Designing a minibinder for a fungal gamma-glutamylcyclotransferase

The target is a putative gamma-glutamylcyclotransferase from Pezizomycotina. The site mixes helices, loops and a little strand, with aromatic and aliphatic side chains lying among charged ones. No structure or outcome here has been tested experimentally; all are computed predictions.

Target sequence: MSHTAFFYGTLMAPPVLHRVIWGSTTPPTPAHASLLHIRPAILHAHRRHKVRNADYPAILPSSPSASVRGTLVQGLTDGDIWRLDIFEGHEYARRRVRVRPLVQAQEEDNVESEEEVEAETYIWVAGAHRLEAEEWDFAEFVRDKMKRWVGGAVAERDEGFQGKGS

Starting binder, 89 residues: SEEEEIDELAERVIEEMEEFLKEISDEEDEEEAEEDLKHAREYVEAWKEYKKAKIKGDSEKMEAAKEEKAEAKPKINPNLYLHMLELLY

The predicted pose of the binder on its target:
């Protein structure tokens, strides 16, 4: 069975997503590389927050004017979803939402398409008191934190025959 | 027994995580690595309690263990956390 998900946090980084669903920051085989279709997308009526003392964010339903930009990923297997559920843990619940893919506009800015796509996403269920009012910034994560998630020995392991550190 | 198997897996996972931390840590990061391992041990202990409570159908202990896992999770180095999940599951 194929699943469609919307990611709005650390899983927007392909090496992080790949590590979670495949155990490798790069596709293990060429077939894996072709399985996923990833598009930018927007989720309305939700707000993204920093999680207190964590590198990762959470979203909650919010006013209709609030929105969250993320990635829409199609082609996830049942096994991928099982690993994602374990990764997200009990702090999030997988819920069905509708998102709009973003498309390249003539003047360089992405705009919402007319298409609405049903997807599953991970909604915070561990209490609002653990969330900050401050928005979580993906560019900041990539710049300052992502190496802690997928760098070093893990990156060398995933690069092929140099994985044992020779 | 199932409970003995859970304890044995947890012990092996902690040993593997210690070895993994040696591979990814510098000397300058030893204090941070010890802190990361401390929180990882807290998570693994809560994971053991969750699994045992589930076998017994003990809902109160299951919920307490879930909270302990959630408290430990953000304190663990994320590379170590991901490795830990790969070993537990």
């Amino acid at each position: 069975m194929s699943h469609t998900a919307f990611f709005y946090g650390t899983l927007m980084a392909p090496p992080v997503l790949h590590r979670v669903i495949w155990g490798s920051t790069t596709p293990p085989t060429p077939a894996h590389a072709s399985l996923l279709h990833i598009r930018p997308a927007i989720l309305h009526a939700h707000r993204r927050h920093k999680v207190r003392n964590a590198d990762y964010p959470a979203i909650l339903p919010s006013s209709p004017s609030a929105s969250v930009r993320g990635t829409l990923v199609q082609g996830l297997t049942d096994g991928d979803i099982w690993r994602l559920d374990i990764f997200e843990g009990h702090e999030y619940a997988r819920r069905r939402v509708r998102v709009r893919p973003l498309v390249q506009a003539q003047e360089e800015d992405n705009v919402e398409s007319e298409e609405e796509v049903e997807a599953e996403t991970y909604i915070w269920v561990a209490g609002a008191h653990r969330l900050e009012a401050e928005e979580w910034d993906f560019a900041e994560f990539v710049r300052d934190k992502m190496k802690r998630w997928v760098g070093g020995a893990v990156a060398e392991r995933d690069e092929g025959f140099q994985g044992k550190g020779s | 027994s199932e409970e003995e198997e859970i304890d044995e897996l947890a012990e092996r996972v902690i040993e593997e995580m210690e070895e993994f931390l040696k591979e990814i840590s510098d000397e300058e990061d030893e204090e941070e690595a010890e802190e990361d391992l401390k929180h990882a041990r807290e998570y693994v202990e809560a994971w053991k309690e969750y699994k045992k409570a589930k076998i017994k159908g003990d809902s109160e202990k299951m919920e307490a263990a879930k909270e302990e896992k959630a408290e430990a999770k953000p304190k663990i180095n994320p590379n170590l956390y991901l490795h830990m999940l790969e070993l537990l599951y």

Each design is compared with the template, the best binder so far. Target residues are labelled as such; all others belong to the binder.

Design 1. In what direction, if any, would p.Tyr50Phe, p.Pro78Thr and p.Glu86Arg move predicted binding? Tyr50 grazes target His90, Pro78 rests on target Arg148 and Trp149, and Glu86 forms a salt bridge with target Arg19.

Result: Sharply downward. The binder shifts, Thr78 holds no steady contact, and Arg86 lies against target Gln162. New polar links to target Arg157 and Asp158 apparently cannot replace the lost packing and salt bridge.

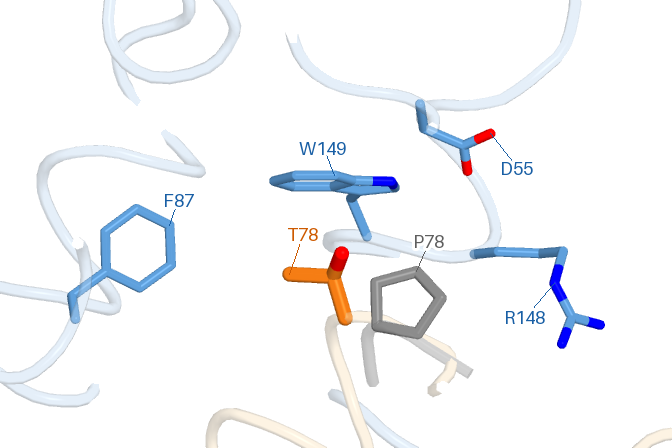
p.Pro78Thr near target Arg148 and Trp149, with the old side chain gray, the new one orange and target residues blue. Here and below, any dashes link polar atoms that lie close in one sampled model; a bond that most other predictions lack is treated as absent in the text.

Design 2. Is predicted binding lost with p.Pro78Asp alone, which replaces the ring lying on target Arg148 and Trp149?

Result: Yes, it declines steeply, and no reliable placement emerges. Proline probably supplies both a nonpolar surface and a rigid start to helix 4.

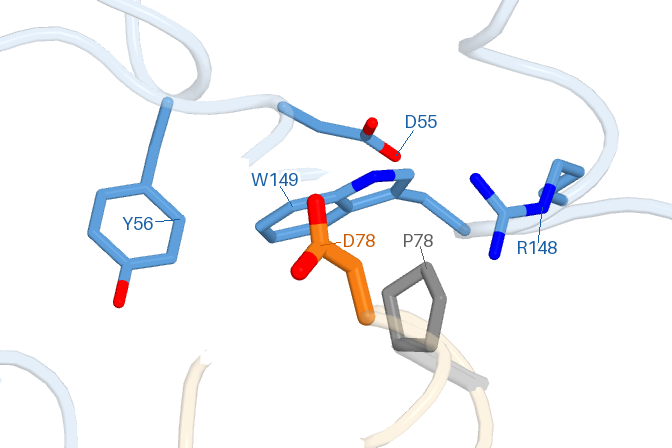
p.Pro78Asp overlaid on the template's pose, near target Arg148 and Trp149.

Design 3. Lys69 hydrogen-bonds to target His90. After p.Lys69Arg, how well is this binder expected to bind?

Result: Probably about as well as before. Arginine, another long hydrogen-bond donor, keeps the bond, though nearby packing on target Ala54 and Glu91 slips.

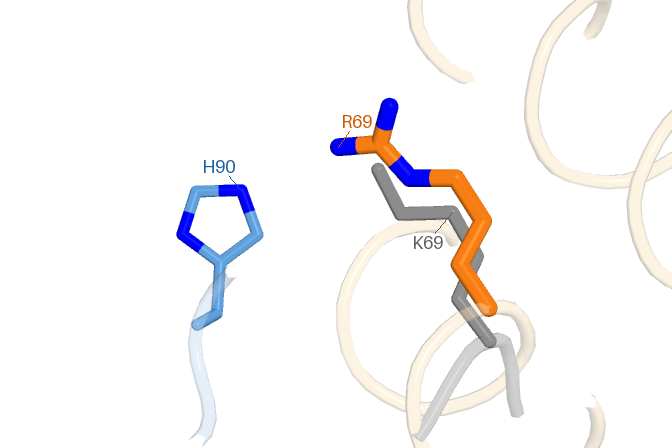
p.Lys69Arg beside target His90.

Design 4. Is modelled binding preserved, improved, or reduced following p.Lys73Gln, p.Asn79Phe and p.Tyr89Phe? Lys73 touches target Tyr56, bonds to the target Glu88 backbone and pairs with target Glu91. Asn79 hydrogen-bonds to target Arg19, Arg148 and Gly151, while Tyr89 lies on target Trp82 and Ile86.

Result: Greatly reduced, with no dependable pose. Removing a charge and polar groups together may cost too much, but no single edit can be blamed.

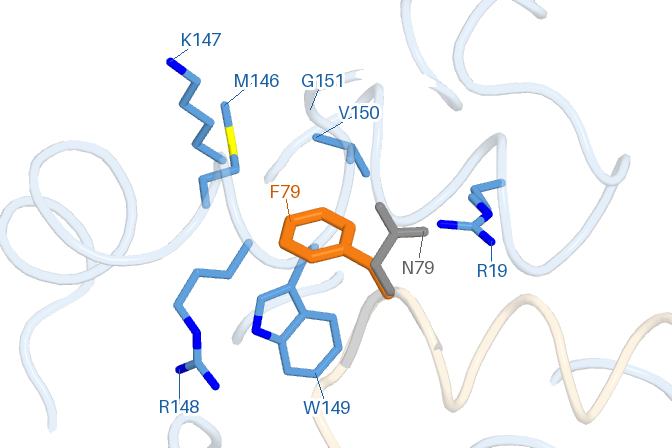
p.Asn79Phe overlaid on the template's pose, near target Arg19, Arg148 and Gly151.

Design 5. Is predicted binding impaired by p.Phe20Leu, p.Tyr81Phe and p.Glu86Asn? Phe20 meets target Val154, Tyr81 bonds to the target Phe87 backbone, and Glu86 pairs with target Arg19.

Result: Yes, impaired. Leu20 still reaches target Val154 and adds target Arg157, but Phe81 and Asn86 only brush the surface. The missing hydroxyl bond and salt bridge may share responsibility.

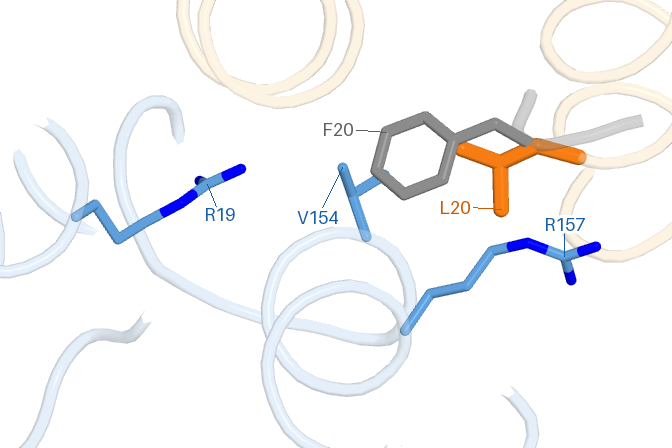
p.Phe20Leu near target Val154 and Arg157.

Design 6. Leu85 nestles against target Ile86 and Phe87. Sort p.Leu85Tyr into one of three predicted bins: stronger binder, weaker binder, or no change.

Result: Much weaker binder, with no trustworthy placement. Tyrosine is probably too bulky for the hydrophobic spot that leucine fills.

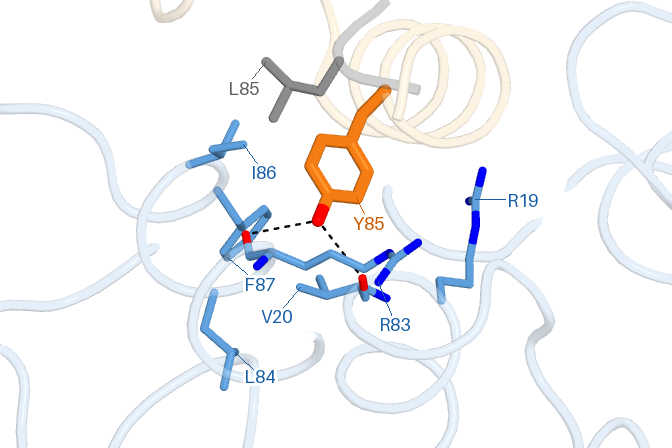
p.Leu85Tyr near target Ile86 and Phe87.

Design 7. In what direction, if any, would p.Tyr50Phe alone move predicted binding? Tyr50 only skims target His90.

Result: No direction; it stays put. Phenylalanine makes the same faint contact, so the hydroxyl seems dispensable. This points to the edits at 78 and 86 as the trouble in design 1.

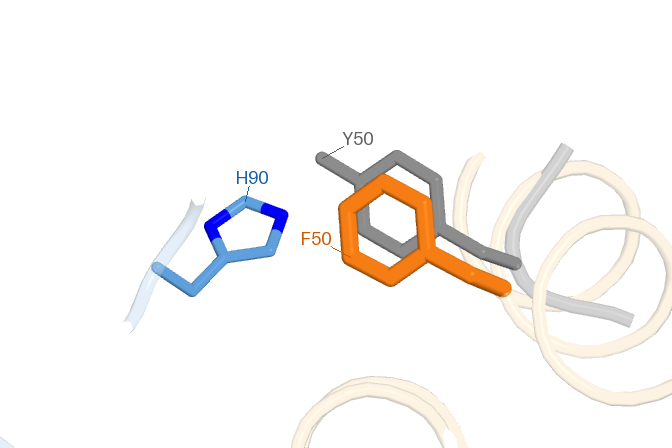
p.Tyr50Phe beside target His90.

Design 8. Is modelled binding lost with p.Ile24Met, where isoleucine lightly touches target Ala153?

Result: No, it's preserved. Met24 has no stable contact and Phe20 leaves target Val154, suggesting that this edge contributes little.

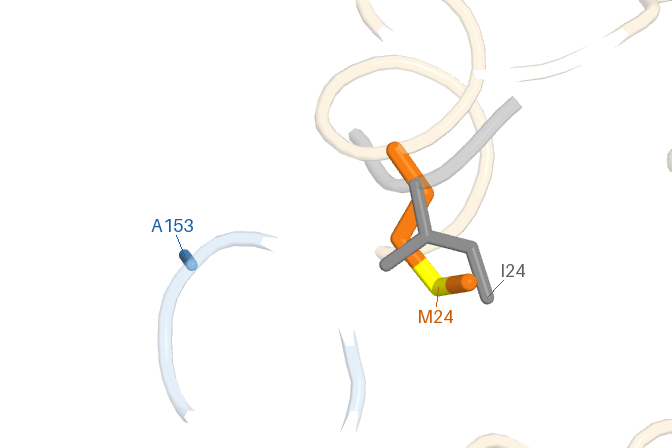
p.Ile24Met near target Ala153.

Design 9. After p.Lys73Phe, p.Pro74Ile and p.Glu86Gln, how well is the binder expected to bind? Lys73 engages target Tyr56, Glu88 and Glu91, Pro74 covers target Ala54 and Tyr56, and Glu86 pairs with target Arg19.

Result: Probably far less well than before. No convincing pose is found. Losing both salt bridges is a plausible cause, though the proline edit may contribute.

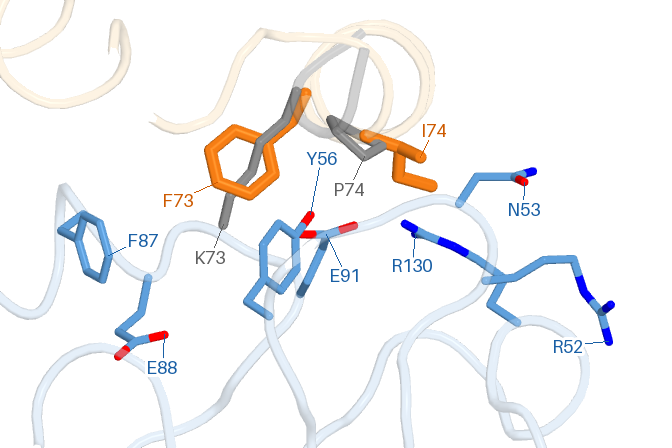
p.Lys73Phe and p.Pro74Ile overlaid on the template's pose, near target Tyr56, Glu88 and Glu91.

Design 10. Is predicted binding preserved, improved, or reduced following p.Ala72Leu, p.Asn79Gln and p.Glu86Lys? Ala72 has no regular partner, Asn79 bonds to target Arg19, Arg148 and Gly151, and Glu86 pairs with target Arg19.

Result: Preserved. Gln79 trades its bonds for packing on target Trp149, Leu72 and Lys86 hold no steady contact, and Lys69 and Tyr81 lose their hydrogen bonds. The contacts do not explain this tolerance, but the Glu86 salt bridge evidently is not always needed.

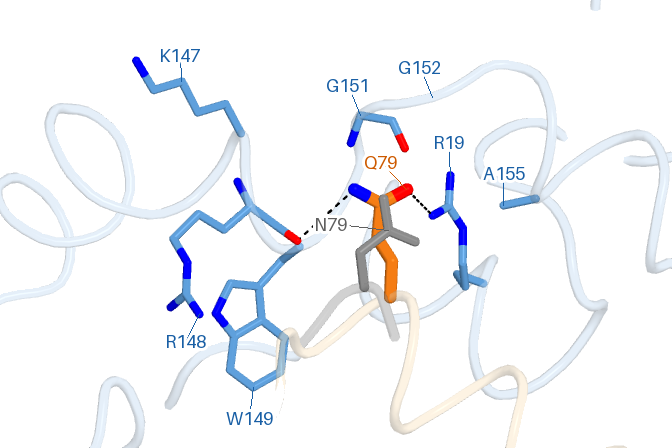
p.Asn79Gln near target Arg19, Arg148 and Trp149.

Design 11. Is modelled binding impaired by p.Asn77Phe? Asn77, in the loop before helix 4, just grazes target Arg148.

Result: Not at all; it's enhanced, and this becomes the template. Phe77 lies against target Arg148 and Leu82 gains target Trp149, although Phe20 leaves target Val154. An aromatic face likely suits arginine's long chain and flat, charged tip.

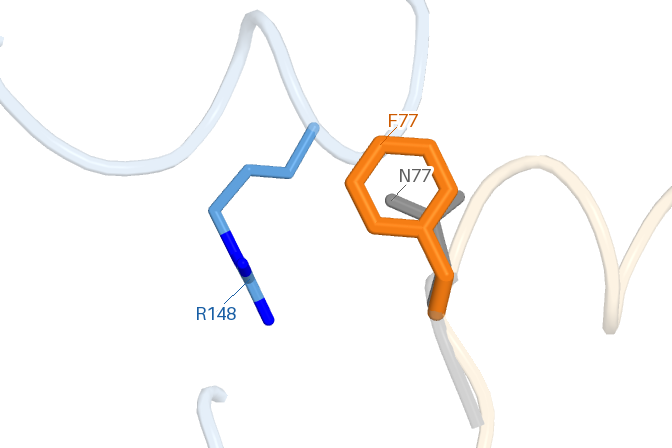
p.Asn77Phe beside target Arg148.

Design 12. In this template, Asn79 bonds to target Arg19 and Arg148. Sort p.Asn79Ser by prediction: stronger binder, weaker binder, or no change.

Result: Weaker binder. Ser79 keeps only the backbone bond to target Arg148, and Tyr89 leaves target Trp82, though Tyr50 settles on target His90. The shorter side chain may struggle to hold target Arg19 in this pose.

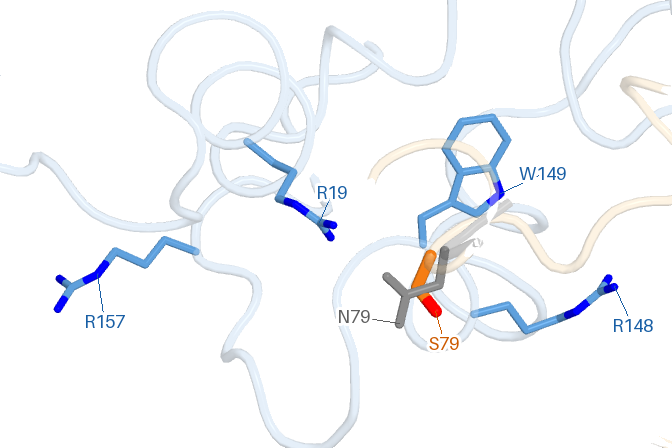
p.Asn79Ser near target Arg19 and Arg148.

Design 13. In what direction, if any, would p.Glu27Leu and p.Glu28Leu together with p.Asn79Ser move predicted binding? Neither glutamate has a steady partner; Asn79 bonds to target Arg19 and Arg148.

Result: Upward, and all three edits enter the template. The binder shifts, placing Leu27 on target Gly151 and Phe20 on target Gly152, while Leu28 stays clear and Lys69 releases target His90. Ser79 bonds to target Arg19, Arg148 and Gly151 and touches target Trp149. Since serine alone hurts, one or both leucines probably favor a pose that suits it.

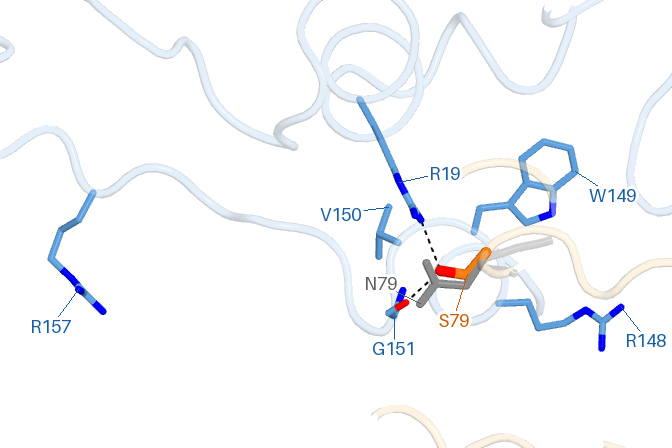
p.Asn79Ser near target Arg19, Arg148, Trp149 and Gly151.

Design 14. Is predicted binding lost with p.Asp36Ser, p.Lys66Leu and p.Leu82Ile? Asp36 makes no stable contact, Lys66 leans on target His90, and Leu82 sits against target Arg19 and Phe87.

Result: No, it's gained, and all three carry forward. Leu66 and Ile82 keep the same partners, and Ser36 stays off the interface. A closer nonpolar fit is possible, but the contacts neither explain the gain nor single out an edit.

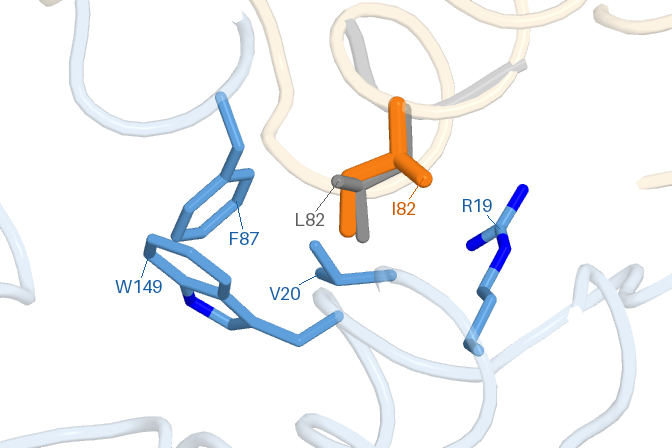
p.Leu82Ile near target Arg19 and Phe87.

Design 15. After p.Glu23Ala, p.Pro78Glu and p.Tyr89Gln, how well is the binder expected to bind? Glu23 has no lasting contact, Pro78 covers target Arg148 and Trp149, and Tyr89 covers target Trp82 and Ile86.

Result: Probably far less well than before, with no reliable pose. Two rings give way to flexible polar chains, and design 2 suggests that losing the proline could suffice.

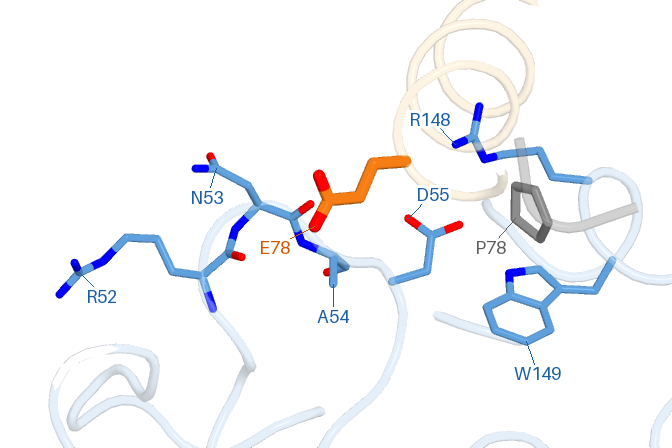
p.Pro78Glu overlaid on the template's pose, near target Arg148 and Trp149.

Design 16. Is modelled binding preserved, improved, or reduced following p.Phe20Tyr, p.Ala70His and p.Leu85Tyr? Phe20 rests on target Gly152, Ala70 skims target Glu91 and Arg130, and Leu85 meets target Ile86 and Phe87.

Result: Greatly reduced. Tyr20 makes only faint contact, His70 reaches target His90, and Tyr85 adds backbone bonds to target Val20 and Arg83. Yet Leu66, Lys73 and Ser79 each lose a contact. As in design 6, tyrosine's bulk may unseat the binder.

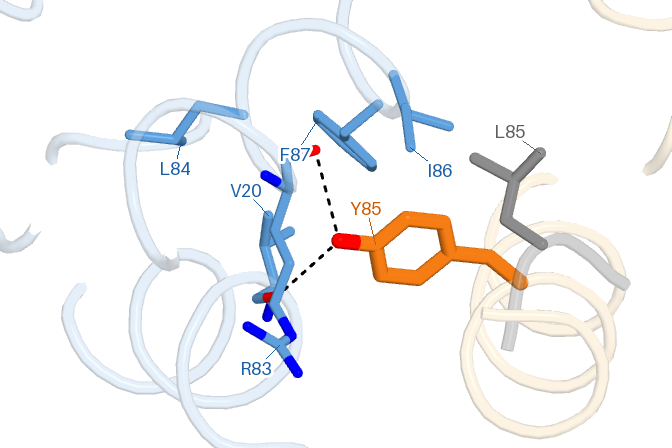
p.Leu85Tyr among target Val20, Arg83, Ile86 and Phe87.

Design 17. Is predicted binding impaired by p.Glu23Ser, where glutamate has no consistent partner?

Result: No, it's preserved. Serine finds no steady partner either, so the position seems peripheral. The template stays unchanged.

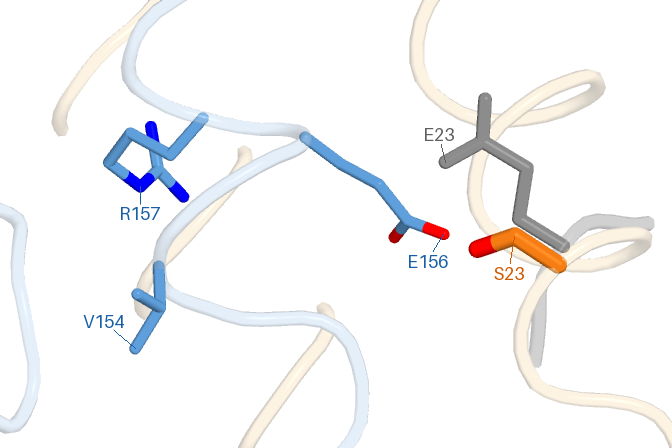
p.Glu23Ser near target Val154, Glu156 and Arg157.

The overall best is design 14, predicted to bind far better than the start, with a confidently modelled interface. It carries p.Glu27Leu, p.Glu28Leu, p.Asp36Ser, p.Lys66Leu, p.Asn77Phe, p.Asn79Ser and p.Leu82Ile.

Final sequence: SEEEEIDELAERVIEEMEEFLKEISDLLDEEEAEESLKHAREYVEAWKEYKKAKIKGDSEKMEAALEEKAEAKPKIFPSLYIHMLELLY

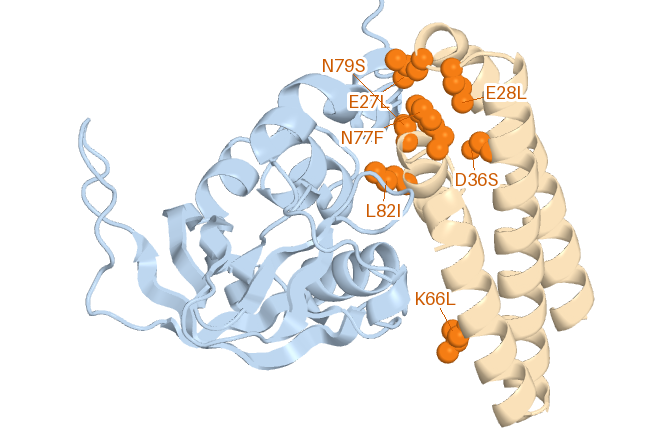
The final complex, with the target pale blue, the binder pale orange and side chains that differ from the start as orange spheres.

The predictions favor an interface built on helix 4 and its flanking loops. Target Arg148 and Trp149 suit an aromatic ring at 77 and proline at 78. Target Arg19, Trp82, Ile86 and Phe87 suit aliphatic side chains at 82 and 85 and a ring at 89. At 79, a small hydrogen-bonding residue fits, with serine favored only alongside the leucines at 27 and 28. Phe20, Leu27 and Leu66 add nonpolar contacts at the edges.

The favored design also keeps Lys73 opposite target Glu91, the Tyr81 hydroxyl on the target Phe87 backbone, and Glu86 opposite target Arg19, although none is tested alone and the last two interactions can be lost without a predicted cost. The predictions argue most clearly against replacing Pro78 with a polar or acidic residue and against tyrosine at 85.